Engineer: The target is the ferredoxin subunit of a bacterial 3-phenylpropionate/cinnamic acid dioxygenase: MSYRVGPADQLPEGEALLVEAKDSGAIEDIAVFHAEDGNFYALQDECTHEVASLSEGWIDGCEVECPLHSSSFDLRTGKVLCMPATKDARTYKVSVVDGNLELDI

The starting design is a 93-residue minibinder: GEKLMNKEERREARRVGRDIHREVMAILAETGDRKLKIRASRRLVLAVKELLEKASLPAFVRAIKKLAREVLLEAAKIYGDELKEKHKEFISQ

Co-folded model of the target and the binder:
């Protein structure tokens, strides 16, 4: 199922937005990131270490750092990169279609 | 701020914001108060997002440091002298 998030140009590089499950129909909230490589990526919004929102995290390159505990994840793969998190984050496919971000859920 | 940040300045501002946020989170971790950390984190993150669109880099840095000091002072009122010493060190930067 494809969910239209909104215009891609309204998410600047280095920023993220939250796609709430109640709006998308997905099983969980999803964070959408505009990484410094120019691409968009999507991960589960909840950090795998503790309740924290990855859409509120810090983008550096193609990585995001959890806002509460400095765990970090690779935006391309969801792989956990440093402690305290030890589990990978779930990824979602995001693409730009006619200038809009679309999530594959 | 009189001039909005360019792309490179925005990247620098985000790194500064991240570094300040990390330091505040590390200090607040000593309290053991998870709700306090969450509230503080959200205040800092929201301020960063707003200022990236509205401020120059110097104004951004000043505003985020000011907010961080306020957050730490609020925590020190609750958790006593040890946190006050860390707040003082942060302010003196």

How does it sit?

Analyst: Every structure and outcome here is computed, with no binding measurements involved. Two helices face an acidic surface. On helix 1, the binder's Lys7 and arginines 10, 11, 14, 15, 18 and 22 form salt bridges across the target's Glu13, Glu15, Glu36, Asp60 and Glu65. The binder's Arg18, His21 and Val48 lean against the target's Trp58. Helix 2 also sets Ile38 against the target's Leu68 and pairs Arg42 with its Glu56.

Engineer: What does His21Leu do to target engagement?

Analyst: Predicted engagement is weaker. The histidine rests against the target's Trp58 and Pro67 and hydrogen-bonds to the Pro67 backbone. Leucine cannot make that bond, but the variant has no reliable pose, so the cause is uncertain.

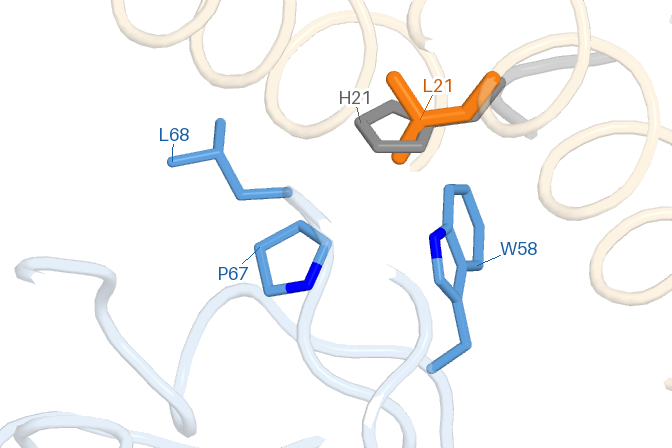
His21Leu beside the target's Trp58, Pro67 and Leu68, with the old side chain gray, the new one orange and target residues blue. The close-ups each come from a single predicted structure, whose polar contacts are dashed; the discussion ignores those that don't recur across predictions.

Engineer: Would Val45Met, on helix 2, make binding worse or better?

Analyst: Neither, by prediction. Valine only grazes the target's Glu56 and Trp58. The methionine variant cannot be placed with confidence, so its contacts are unknown.

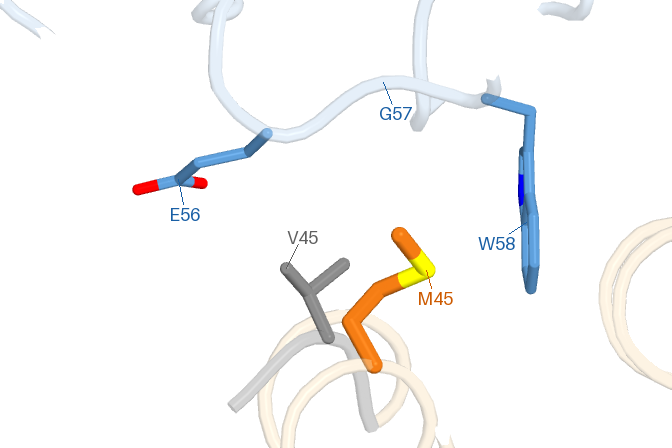
Val45Met with the target's Glu56, Gly57 and Trp58.

Engineer: Is Ser41Gly enhancing, neutral or detrimental for affinity?

Analyst: Neutral, as modelled. This helix 2 serine brushes the target's Pro67 and Leu68, while glycine makes no lasting contact. The binder's Arg14 also loses its hydrogen bond to the Glu13 backbone, at no evident cost.

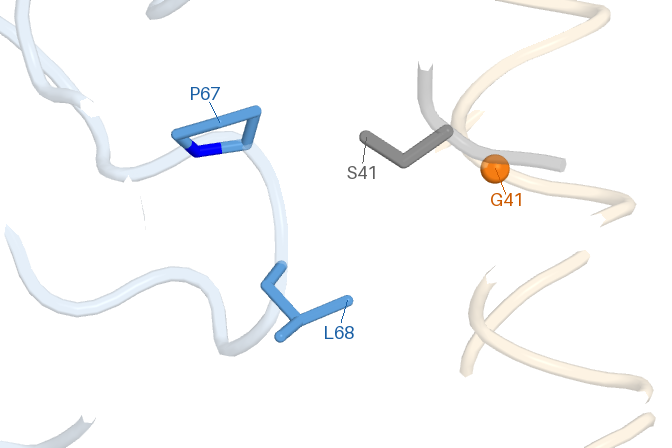
Ser41Gly with the target's Pro67 and Leu68.

Engineer: What do you expect from Arg34Lys, also on helix 2?

Analyst: Probably no change in engagement. Arginine hardly reaches the target's Glu50, and lysine forms a salt bridge with it. That pair may be too exposed to water to add much.

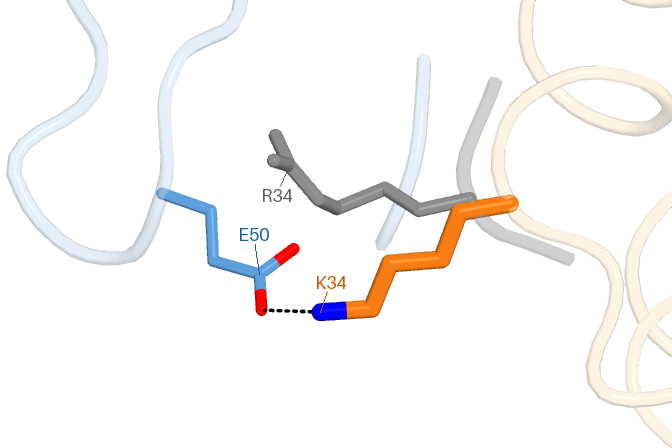
Arg34Lys with the target's Glu50.

Engineer: Would Arg18Ala with Val45Ile bind worse or better?

Analyst: Worse, the prediction says, and the pose is unreliable. Arg18 lies along the target's Trp58 and Glu65 and pairs with Asp60, which alanine cannot replicate. Val45 has only faint contacts, so losing the arginine is the likelier cause, though this round cannot separate the mutations.

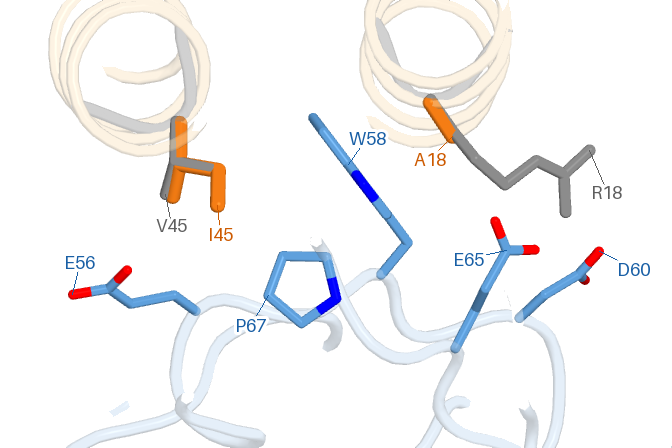
Arg18Ala and Val45Ile laid onto the earlier design's pose, with the target's Glu56, Trp58, Asp60, Glu65 and Pro67.

Engineer: How would you classify Lys7His?

Analyst: Neutral for predicted affinity. The lysine's salt bridge to the target's Glu13 gives way to a hydrogen bond and close packing with the same residue, apparently an even trade. The starting sequence remains the working design.

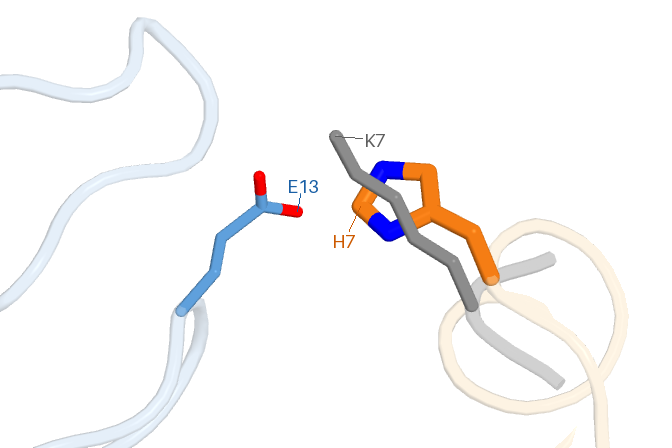
Lys7His with the target's Glu13.

Engineer: What follows from Ser41Ala together with Leu83Ile?

Analyst: Probably stronger engagement, and both enter the working design. Alanine brushes the target's Pro67 and Leu68 as serine does, and position 83, on helix 4, has no lasting target contact either way. Elsewhere, the binder's Arg34 and Lys37 gain hydrogen bonds to the backbones of Val51 and Leu68, respectively. Helix 2 may settle better, perhaps because alanine favors helices, but neither mutation can be credited alone.

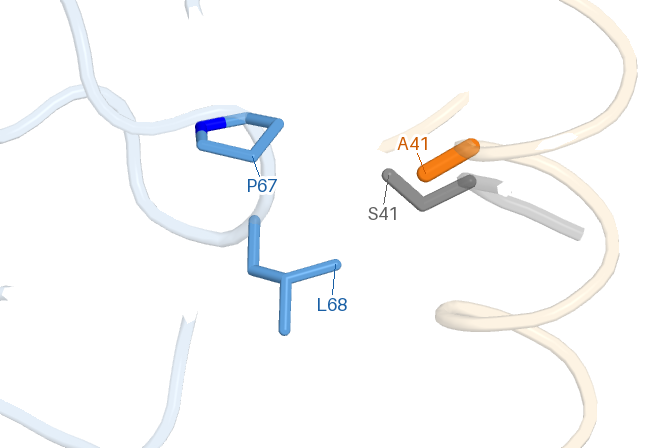
Ser41Ala with the target's Pro67 and Leu68.

Engineer: Would Arg11Asn with Lys37Trp help or hurt?

Analyst: Predicted binding is far worse, with no trustworthy pose. Arg11 pairs with the target's Glu13, lies against Glu36 and hydrogen-bonds to its backbone, while Lys37 bonds to the Leu68 backbone. Asparagine is shorter, tryptophan is bulkier, and both remove a positive charge. Either could be responsible.

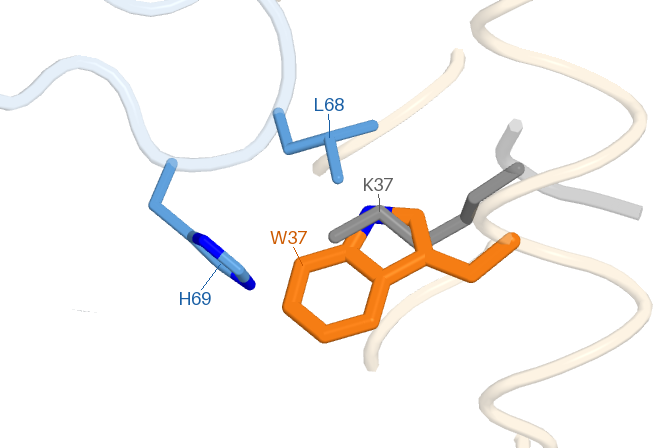
Lys37Trp with the target's Leu68 and His69.

Engineer: Where does Val45Arg fall for affinity?

Analyst: Strongly enhancing in the prediction, and it joins the working design. Valine skims the target's Glu56 and Trp58, and arginine only skims Glu56, while the binder's Lys37 gains a hydrogen bond to His69. Those contacts hardly explain so large a gain. Added positive charge near an acidic surface is a plausible reason, and would fit uncharged methionine making no difference.

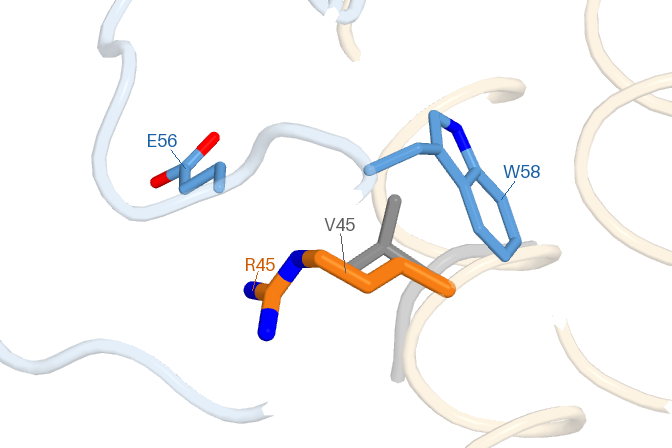
Val45Arg with the target's Glu56 and Trp58.

Engineer: What should Lys7Tyr with Arg45Tyr do?

Analyst: Much weaker engagement is expected. Tyr7 hydrogen-bonds to and rests against the target's Glu13 in place of a salt bridge, and Tyr45 lies against Glu56. The binder's Arg10 gains a bridge to Glu15, but Arg11 lets go of Glu36 and Arg14 loses its bridge to Glu13. The added packing seems not to repay the lost charge, though the blame cannot be divided.

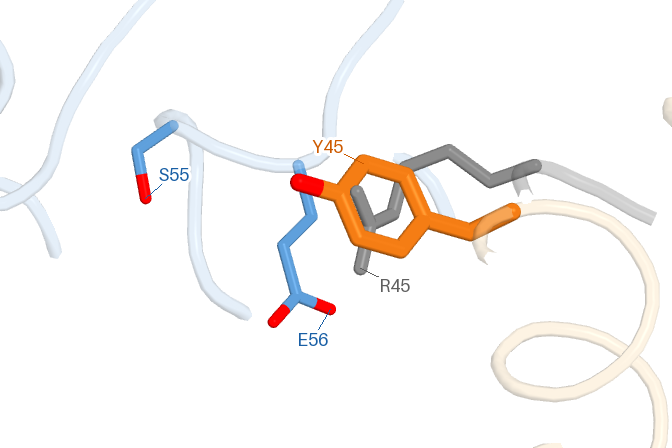
Arg45Tyr with the target's Ser55 and Glu56.

Engineer: Would His21Ser make binding worse or better?

Analyst: Better, as computed, so it is carried forward. Serine keeps contact with the target's Trp58 but drops the bond to Pro67, and the binder's Lys37 loses its bond to His69. In return, the binder's Met25 meets Leu68, its Lys49 pairs with Glu15, and its Glu53 no longer sits close to that like charge. A small polar residue may let the helices reseat, as the larger, hydrophobic leucine might not. Evidently the Pro67 bond is dispensable here.

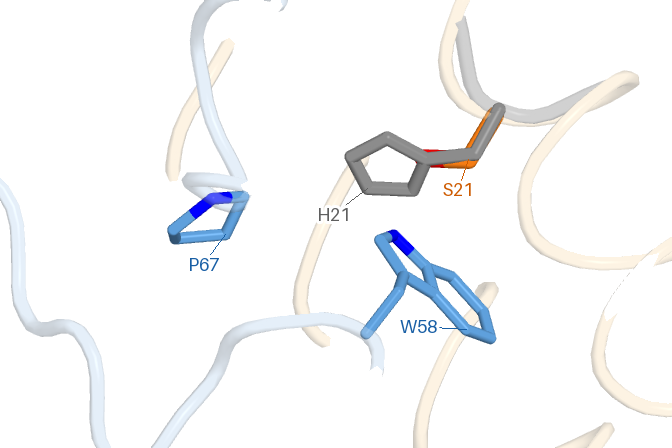
His21Ser with the target's Trp58 and Pro67.

Engineer: How do you class Arg34Thr?

Analyst: Neutral, by prediction. The arginine now only grazes the target's Val51, and threonine makes no lasting contact. The binder's Arg45, which has come to rest against Trp58 in the working design, loses that contact without a clear penalty.

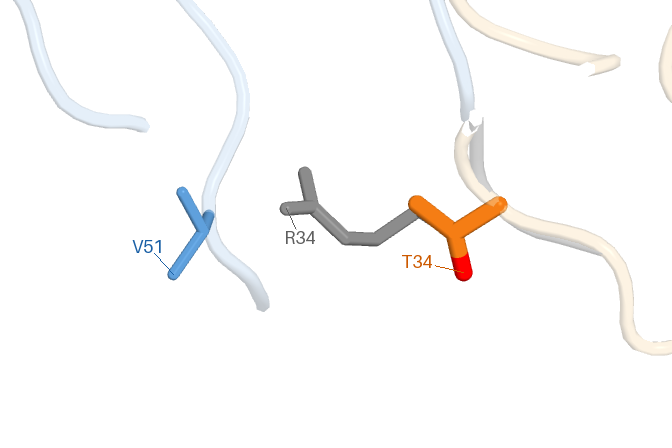
Arg34Thr with the target's Val51.

Engineer: What is the consequence of Arg34Gln with Arg45Asn?

Analyst: Probably weaker engagement. Gln34 brushes the target's Glu50, Val51 and Leu68. Asn45 keeps the arginine's hydrogen bond to the Glu56 backbone but not its packing against Glu56 and Trp58. The binder's Arg15 and Arg22 gain contacts, but its Lys49 leaves Glu15 and its Glu53 again nears that acid. Since position 34 tolerates threonine, I suspect the loss of length and charge at 45, though it is not isolated.

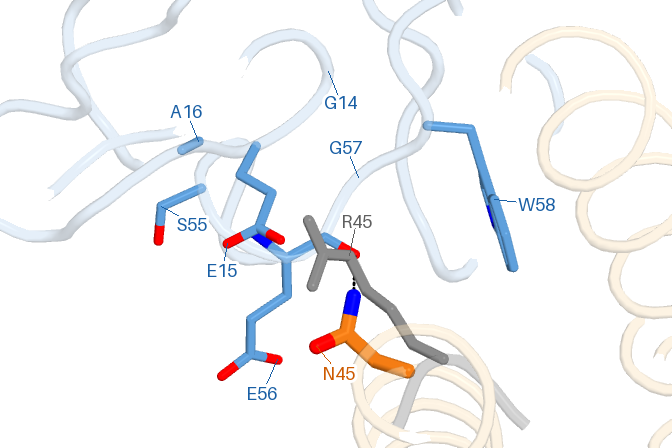
Arg45Asn with the target's Gly14, Glu15, Ala16, Ser55, Glu56, Gly57 and Trp58.

Engineer: Is binding worse or better with Arg15Phe?

Analyst: Neither, as modelled. Phenylalanine stays against the target's Asp60 without the salt bridge. The binder's Arg11 takes over that pairing, and Arg14 reaches Trp58 and the Ile59 backbone. Both give up Glu13, and Arg11 loses its Glu36 backbone bond. Flexible neighbors seem to compensate.

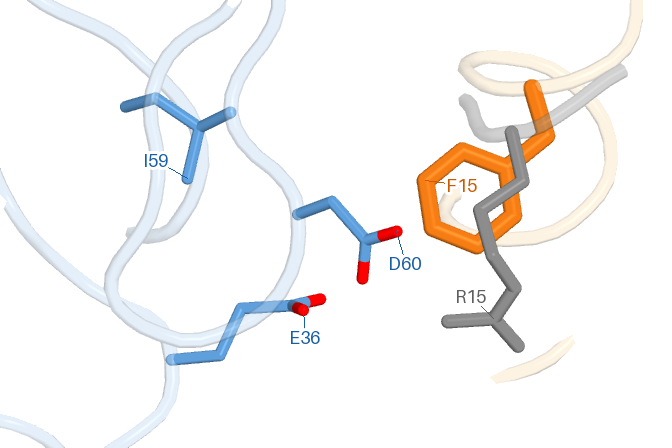
Arg15Phe with the target's Glu36, Ile59 and Asp60.

Engineer: How does Arg14His rate for affinity?

Analyst: Strongly detrimental in the prediction. Arginine bridges the target's Glu13 and Glu36 and lies against Gly14, whereas histidine only meets Trp58. The binder's Lys7 and Arg11 lose Glu13 too, and Arg11 loses its Glu36 backbone bond. Shorter and mostly uncharged, histidine apparently cannot hold this network together.

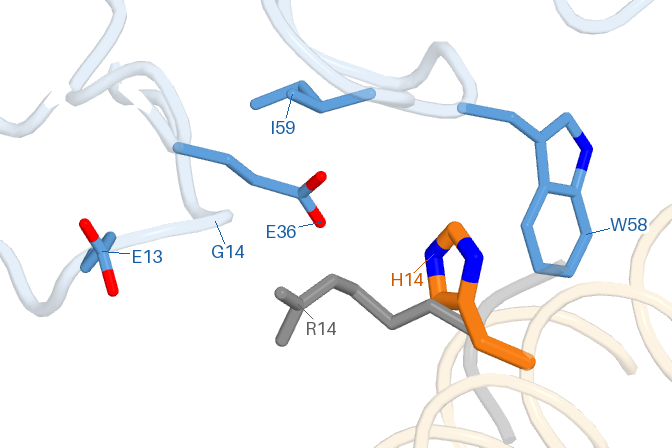
Arg14His with the target's Glu13, Gly14, Glu36, Trp58 and Ile59.

Engineer: What do you predict for Arg34Tyr with Leu52Ala?

Analyst: Probably no change in engagement. Tyrosine gives up the faint contact with the target's Val51, and the binder's position 52, on helix 2, has no lasting target contact before or after. Neither mutation is kept.

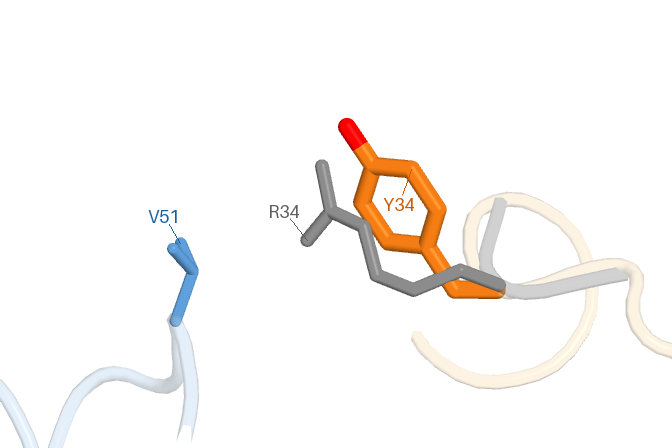
Arg34Tyr with the target's Val51.

Engineer: Which design comes out best overall?

Analyst: The one carrying His21Ser, Ser41Ala, Val45Arg and Leu83Ile. It has a confidently modelled interface and is predicted to bind far better than the start.

Its sequence is: GEKLMNKEERREARRVGRDISREVMAILAETGDRKLKIRAARRLRLAVKELLEKASLPAFVRAIKKLAREVLLEAAKIYGDEIKEKHKEFISQ

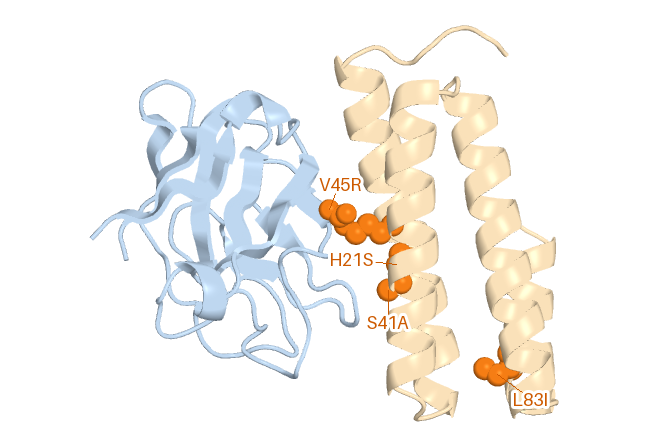
The final complex, with the target pale blue, the binder pale orange and side chains that differ from the start as orange spheres.

Engineer: So what does this target want from a binder?

Analyst: The predictions favor long, positive side chains facing its acids. The clearest cases are the binder's Arg14, between Glu13 and Glu36, and Arg45, beside Glu56 and Trp58. Arg11 and Arg18 also look important, though each is changed only alongside another mutation. The binder's Arg22, Arg42 and Lys49 extend the pairing to Glu65, Glu56 and Glu15.

Among those charges, the favored design sets a small Ser21 and a hydrophobic Val48 against the target's Trp58, and Met25, Ile38 and a hydrogen bond from Lys37 at its Leu68. Binder position 34 is permissive, while 7 accepts histidine and 15 phenylalanine. The predictions argue against leucine at 21, against shortening or neutralizing the main arginines, and, more tentatively, against leaving a binder acid close to the target's Glu15.